User: The target is a DUF4262 domain-containing protein from Paeniglutamicibacter.

Target sequence: MNYLPCTDPEIAQILHPYREQINTNGFCLIHDSGQGGLQELCYTAGMTEHGLPELIARMEDFAGLPDGTPMLMAQLVVKLRELTEGYADGETHEVKGTWVRLSDQNLHIPLCGIALAMYGSSYRLLQVRPCANGPGTWKRGQAICLN

Starting binder: EESFESPEERRAAIAEIRERYEAYVAERGISGPSIGYRVAYRLFKSPEYTESGYLSDRVVRRALAALRALRA

This is the structural model for those sequences.
């Protein structure tokens, strides 16, 4: 992998604790609080270092989970990084009774700056969306939940 | 995964990205934007990153599409 990390000193300071988490755990989770009406988000950094897309979820999509969206995302990462073939747009996965679909469509999230600063042009992103009724198929460019 | 047809089109996209980031901050009255927003905005403001190939055409197009999709 030939990543070209951002060298800006202010950005490097911001990235330091996330880099430490990636060094320790193989990934990190970032919680953006949604101040000023921005959408509250949970997303990864570090998956790109394994040749995989970063994952992002809107906190509101998983409201009501007893352990919260960050726990769901952590459990999902643990499951997905063990897949021999990786993961891609349109796949459905189940984590402890919660079904999700991975989607690269309609991403309204310009704010994954942490991953962008770390990986630049190598950065890819999939949104984790709820999938209410088990495995289904989503076509690229159109979200169709079978249930 | 699409390239811009010209350098002028790419520069216009980056200018629009900057304008939309600034308008979003101004319209929402936020005193401290999210950490992801701050980092992304600093990258897109800097010729070092926008003119060096650090930000590919695909990344620029995705950022613009995402900003265009934000509600004012």
């Amino acid at each position: 992998m030939n990543y070209l990390p951002c060298t800006d000193p202010e950005i490097a300071q911001i990235l330091h604790p996330y880099r430490e988490q990636i060094n320790t755990n193989g990934f990190c989770l970032i919680h953006d609080s949604g101040q000023g009406g921005l959408q509250e988000l949970c997303y990864t950094a570090g998956m790109t270092e394994h040749g995989l897309p970063e994952l992002i979820a809107r906190m509101e999509d998983f409201a009501g989970l007893p352990d919260g969206t960050p726990m769901l995302m952590a459990q999902l990462v643990v499951k997905l990084r063990e897949l021999t073939e990786g993961y891609a747009d349109g796949e459905t996965h189940e984590v402890k009774g919660t079904w999700v679909r991975l989607s690269d469509q309609n991403l309204h999230i310009p704010l994954c700056g942490i991953a962008l600063a770390m990986y630049g042009s190598s950065y890819r992103l999939l949104q984790v969306r709820p999938c209410a009724n088990g495995p289904g198929t989503w076509k690229r460019g159109q979200a169709i939940c079978l249930n | 995964e699409e390239s811009f047809e010209s350098p002028e089109e790419r520069r216009a996209a980056i200018a629009e990205i900057r304008e939309r980031y600034e308008a979003y901050v101004a319209e929402r009255g936020i005193s401290g934007p999210s950490i992801g927003y701050r980092v992304a905005y600093r990258l897109f403001k800097s010729p070092e990153y926008t003119e060096s190939g650090y930000l590919s055409d695909r990344v620029v197009r995705r950022a613009l599409a995402a900003l265009r999709a934000l509600r004012a």

Advisor: Every structure and binding effect here comes from computational prediction, not measurement.

User: The first design makes the binder mutations A40->D and L55->G. A40 grazes target P110 and G113, and L55 rests against target L116. What happens?

Advisor: It is a far poorer predicted binder than the start and cannot be placed reliably on the target. Putting a charge beside a nonpolar patch and removing a hydrophobic contact could each be responsible.

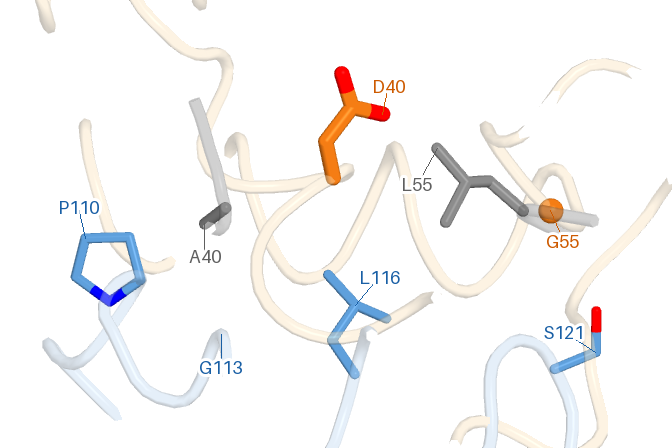
A40->D and L55->G overlaid on the earlier pose near target P110, G113 and L116, with old side chains gray, new ones orange and target residues blue. Here and below, any dashes link polar atoms that lie close in one sampled model; the text counts only contacts that most of the models share.

User: What about E48->T with L55->N? E48 only brushes target T7, while L55 meets target L116.

Advisor: The predicted loss is large, again with no trustworthy binding position. Both designs remove L55, which suggests its hydrophobic contact matters, though neither changes it alone.

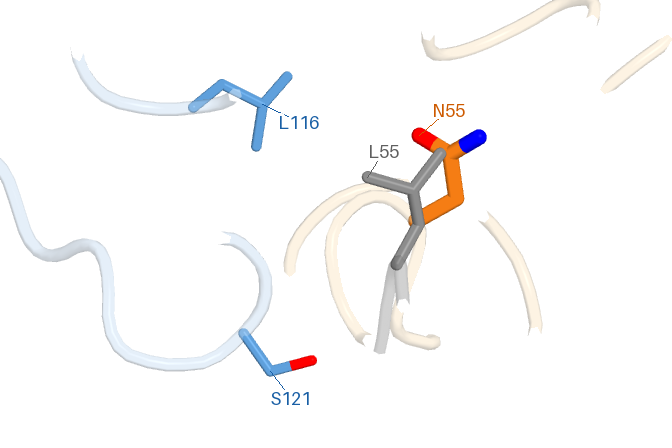
L55->N overlaid on the earlier pose near target L116 and S121.

User: R42 forms salt bridges with target D8 and E10 and lies against I11. How does R42->K do?

Advisor: It scores level with the start, which stays the current lead. Lysine keeps those contacts, although binder Y49 loses its hydrogen bond to the target's D8 backbone. Either positive side chain seems to suit this acidic spot.

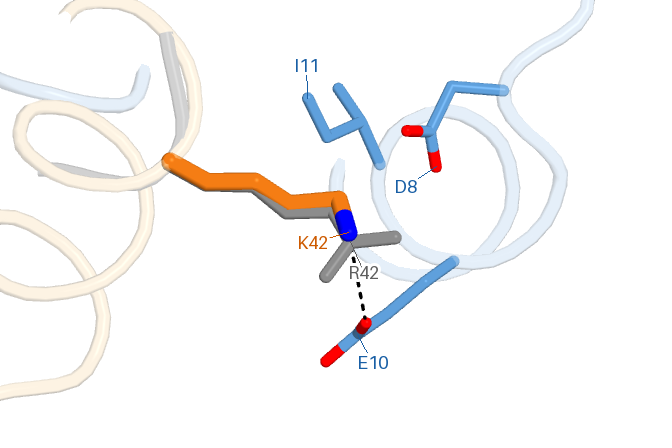
R42->K beside target D8, E10 and I11.

User: Next come G32->A and R62->Q. Loop residue G32 skims target Q35, and R62 in helix 4 skims target D104, L107 and L125.

Advisor: This design is predicted to bind more tightly and becomes the current lead, carrying both mutations forward. A32 still hardly reaches Q35, while Q62 settles against target I109. A shorter, neutral side chain may fit that hydrophobic surface better, but alanine could also help by stiffening the loop.

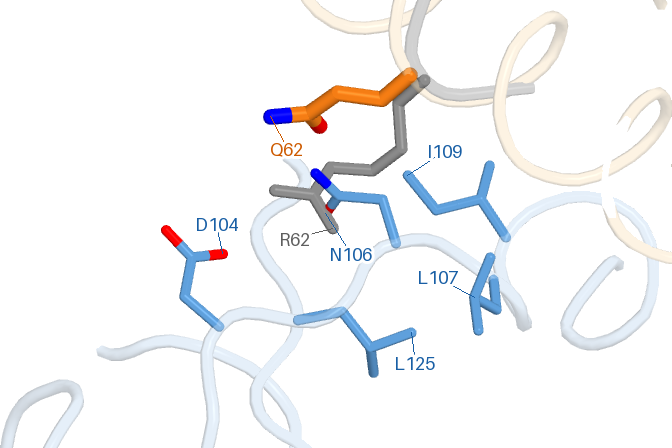
R62->Q among target D104, L107, I109 and L125.

User: And Y24->F with A66->V? Y24 leans on target L38, and A66 on target P110.

Advisor: The pair scores below the current lead. F24 keeps the L38 contact, and V66 reaches target L107 as well as P110. The lost hydroxyl or the bulkier valine, which favors helices less than alanine, might account for it.

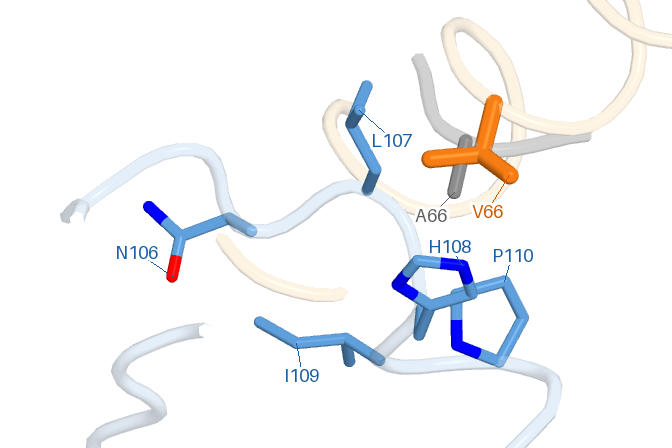
A66->V near target L107 and P110.

User: Y21 lies against target P110 and hydrogen-bonds to its backbone. What does Y21->R do?

Advisor: It is predicted to destabilize the complex. Arginine finds no lasting partner on the target, probably because a flexible, charged chain cannot replace an aromatic ring resting on proline.

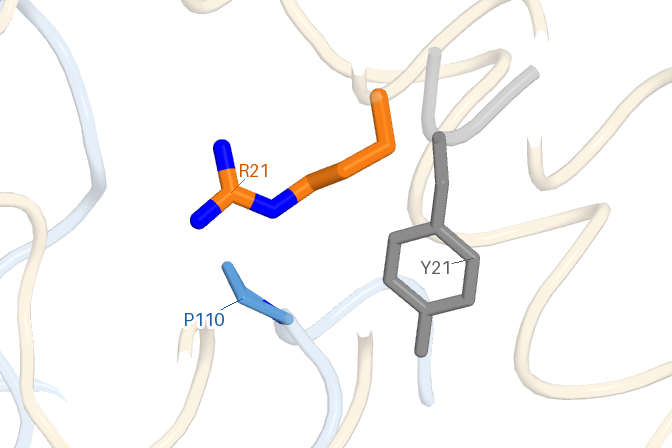
Y21->R near target P110.

User: Now R28->K and I35->Y. R28 is at the edge of target G36, and I35 contacts target I14.

Advisor: Together they give a predicted loss. K28 lies against G36 and Y35 retains I14, but binder I30 loses its contact with G36. Those shifts do not clearly explain the result.

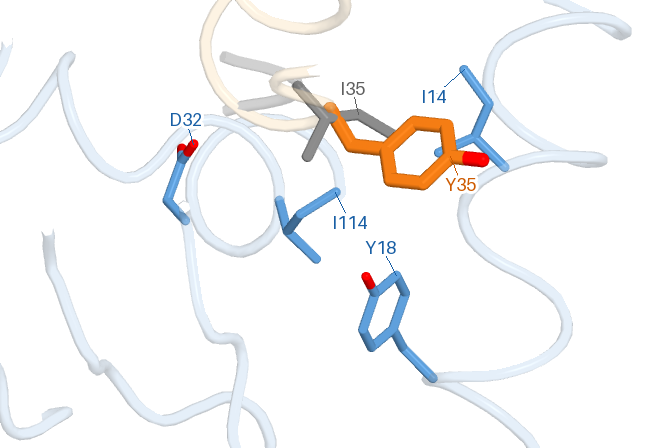
I35->Y near target I14, Y18, D32 and I114.

User: How about Y54->M with L67->D? Y54 touches target G120 and hydrogen-bonds to the A117 backbone, while its own backbone bonds to target S121. L67 sits against target P110.

Advisor: This is a poorer predicted binder than the current lead. M54 keeps the S121 bonds and reaches target L4, but gives up A117 and G120. D67 loses hold of P110. Removing the ring or replacing a hydrophobic contact with a charge could each be costly.

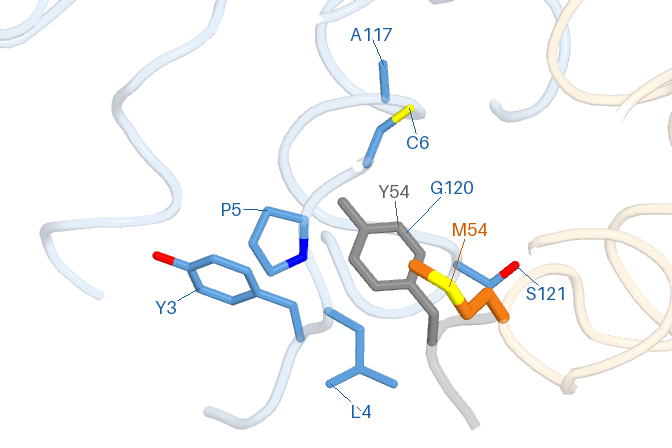
Y54->M among target L4, A117, G120 and S121.

User: The next design combines I30->L and R58->S. I30 rests on target G36, and R58 hydrogen-bonds to the backbone of target S121 and Y123.

Advisor: Binding is predicted to weaken. Neither new residue maintains contact with the target. Serine is probably too short to reach those backbone groups, though leucine's different branching may also contribute.

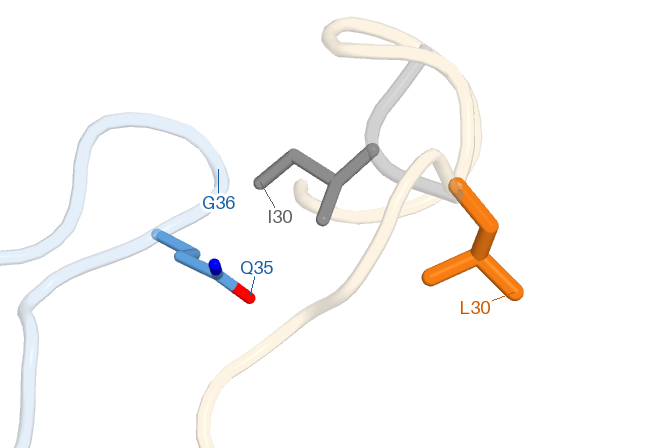
I30->L near target Q35 and G36.

User: What about Y54->F alone? The tyrosine has those contacts with target A117, G120 and S121.

Advisor: It brings a predicted gain, so F54 joins the current lead. The hydrogen bond to A117 goes, but the ring nestles against target L4, C6, A117 and G120, and a backbone bond to S121 remains. This largely nonpolar niche may value ring packing over a hydroxyl.

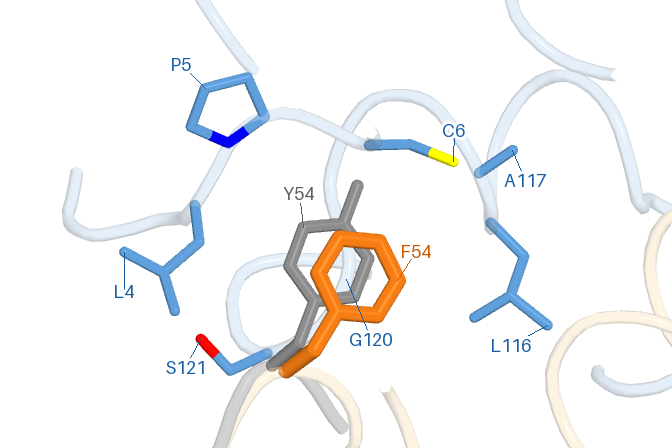
Y54->F among target L4, C6, A117, G120 and S121.

User: Then V39->I and V59->T? V39 fits against target I11, I14 and G113, and V59 against target S121.

Advisor: The design scores far below the current lead. I39 keeps the same neighbors and T59 hydrogen-bonds to S121, while binder R58 loses its bond to target Y123. The contacts hardly explain so large a drop, but isoleucine may crowd a snug site, or threonine may disturb the arrangement around S121.

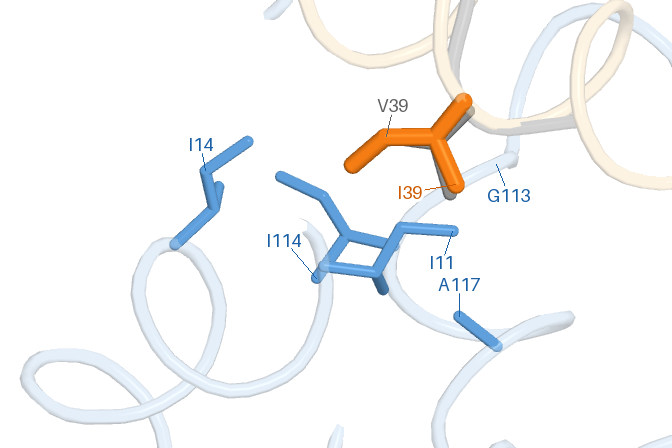
V39->I near target I11, I14 and G113.

User: Suppose E48->Q comes with F54->Y. E48 now hydrogen-bonds to target T7, and F54 occupies the niche at target L4, C6, A117 and G120.

Advisor: Predicted binding is essentially unchanged, and the current lead stays. Q48 only grazes T7, while Y54 regains the A117 hydrogen bond and loses C6. Phenylalanine's earlier advantage may therefore be modest or depend on position 48.

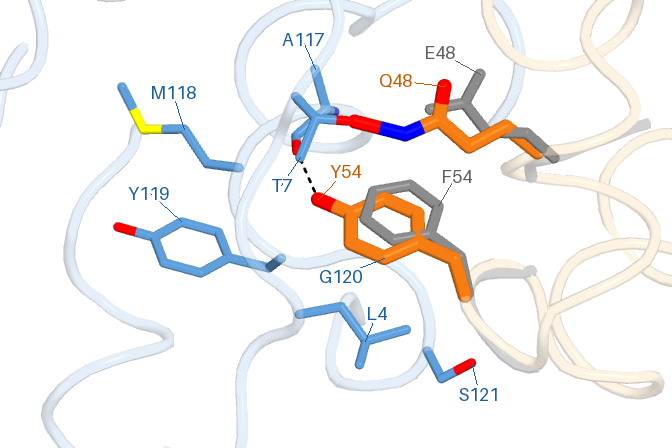
F54->Y and E48->Q near target L4, T7, A117 and S121.

User: A66 now touches target L107 and P110. What comes of A66->E?

Advisor: Glutamate is predicted to destabilize the complex, despite keeping both contacts and hydrogen-bonding to the backbone of target L107 and H108. Taken with the valine design, this suggests the position prefers a small side chain.

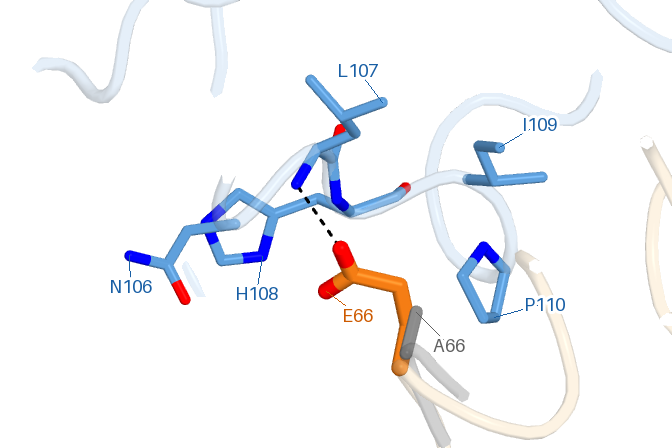
A66->E near target L107, H108 and P110.

User: And R58->E? Besides its bonds to the target's S121 and Y123 backbone, R58 lies along target R124.

Advisor: The result is a predicted loss. E58 makes no persistent contact, even with positive R124 nearby. Like serine, it probably cannot replace arginine's long reach and hydrogen bond donation to backbone carbonyls.

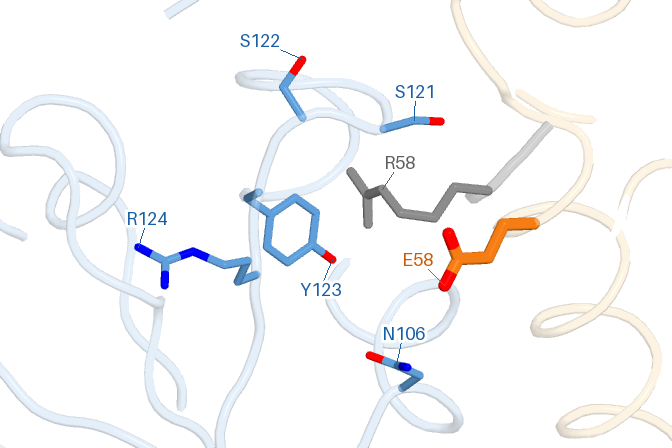
R58->E near target S121, Y123 and R124.

User: What about G36->D with E48->R? The backbone of binder G36, in helix 2, hydrogen-bonds to target D32 and G113, and E48 bonds to target T7.

Advisor: This design is predicted to bind more weakly. R48 keeps the T7 bond. D36 hydrogen-bonds to target Y43 and the backbone of G113 and I114, but presses against the negative D32. Repulsion and crowding are plausible causes, though R48 may share the blame.

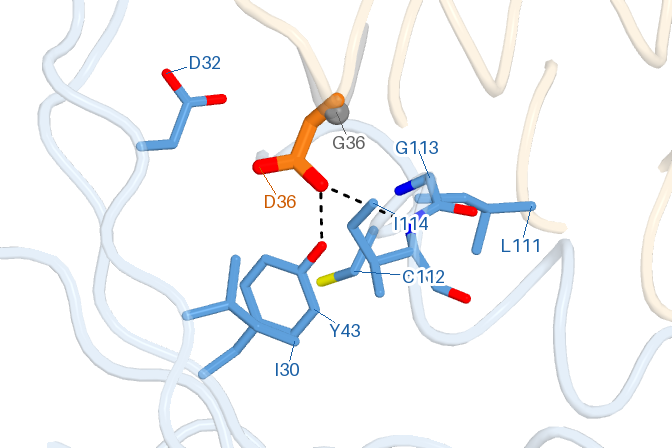
G36->D near target D32, Y43, G113 and I114.

User: How does G36->Q fare alone, at that same glycine bonded to target D32 and G113?

Advisor: It scores far below the current lead. Glutamine contacts D32 and hydrogen-bonds to target Y43, but both original backbone bonds disappear. Since a neutral residue also does poorly, the likely problem is space: glycine lets the helix approach closely.

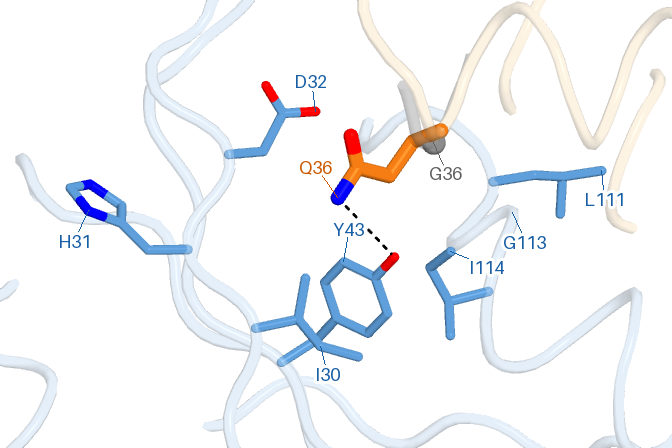
G36->Q near target D32, Y43 and G113.

User: A63 makes only glancing contact with target I109 and P110. What does A63->K do?

Advisor: It is predicted to destabilize the complex greatly. Lysine brushes those residues plus target L111, C112 and L116, while binder Q62 loses target I109 and binder A66 loses target L107. A long, charged chain in this nonpolar area probably displaces helix 4.

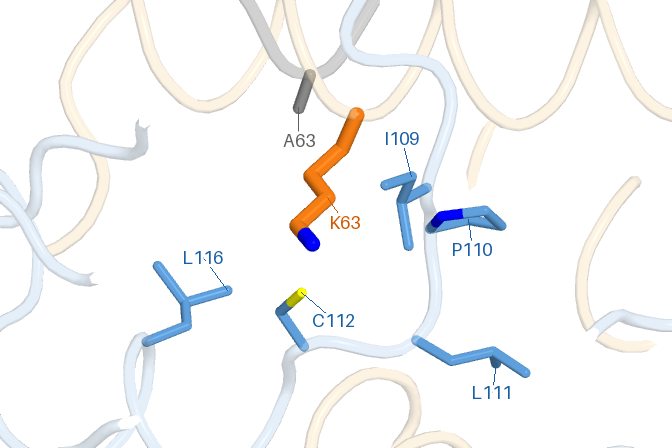
A63->K near target I109, P110, L111, C112 and L116.

User: Which design is best overall, and what does this target want?

Advisor: The best carries G32->A, R62->Q and Y54->F. It scores far above the start, with a confidently predicted interface.

Final binder: EESFESPEERRAAIAEIRERYEAYVAERGISAPSIGYRVAYRLFKSPEYTESGFLSDRVVRQALAALRALRA

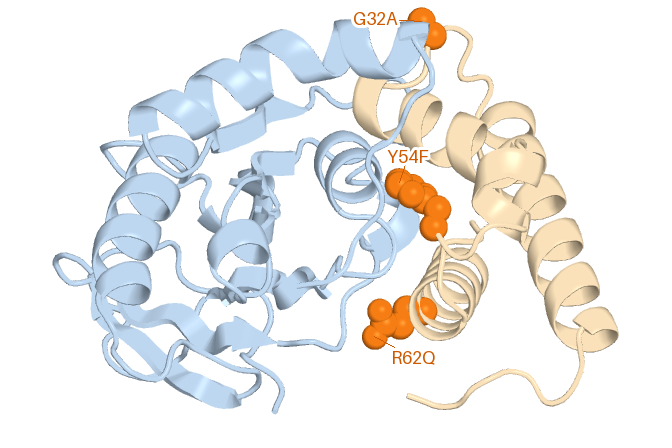
The final complex, with the target pale blue, the binder pale orange and side chains changed from the start as orange spheres.

In helix 2, the predictions favor glycine at binder position 36 and a positive residue at 42, facing target D8 and E10. Hydrophobic V39 and L43 cover the patch around target I11. The later loop suits an aromatic ring at 54, with some preference for phenylalanine, and probably leucine at 55 against target L116.

Around target P110, the predictions favor tyrosine at binder position 21, alanine at 63 and 66, and probably leucine at 67. Arginine at 58 serves the target backbone at S121 and Y123, and Q62 against target I109 is supported only together with A32.

They argue against enlarging the binder's small residues at 36, 63 and 66, or putting charges against nonpolar surfaces. At those tight positions, extra contacts and even new hydrogen bonds come with weaker predicted binding.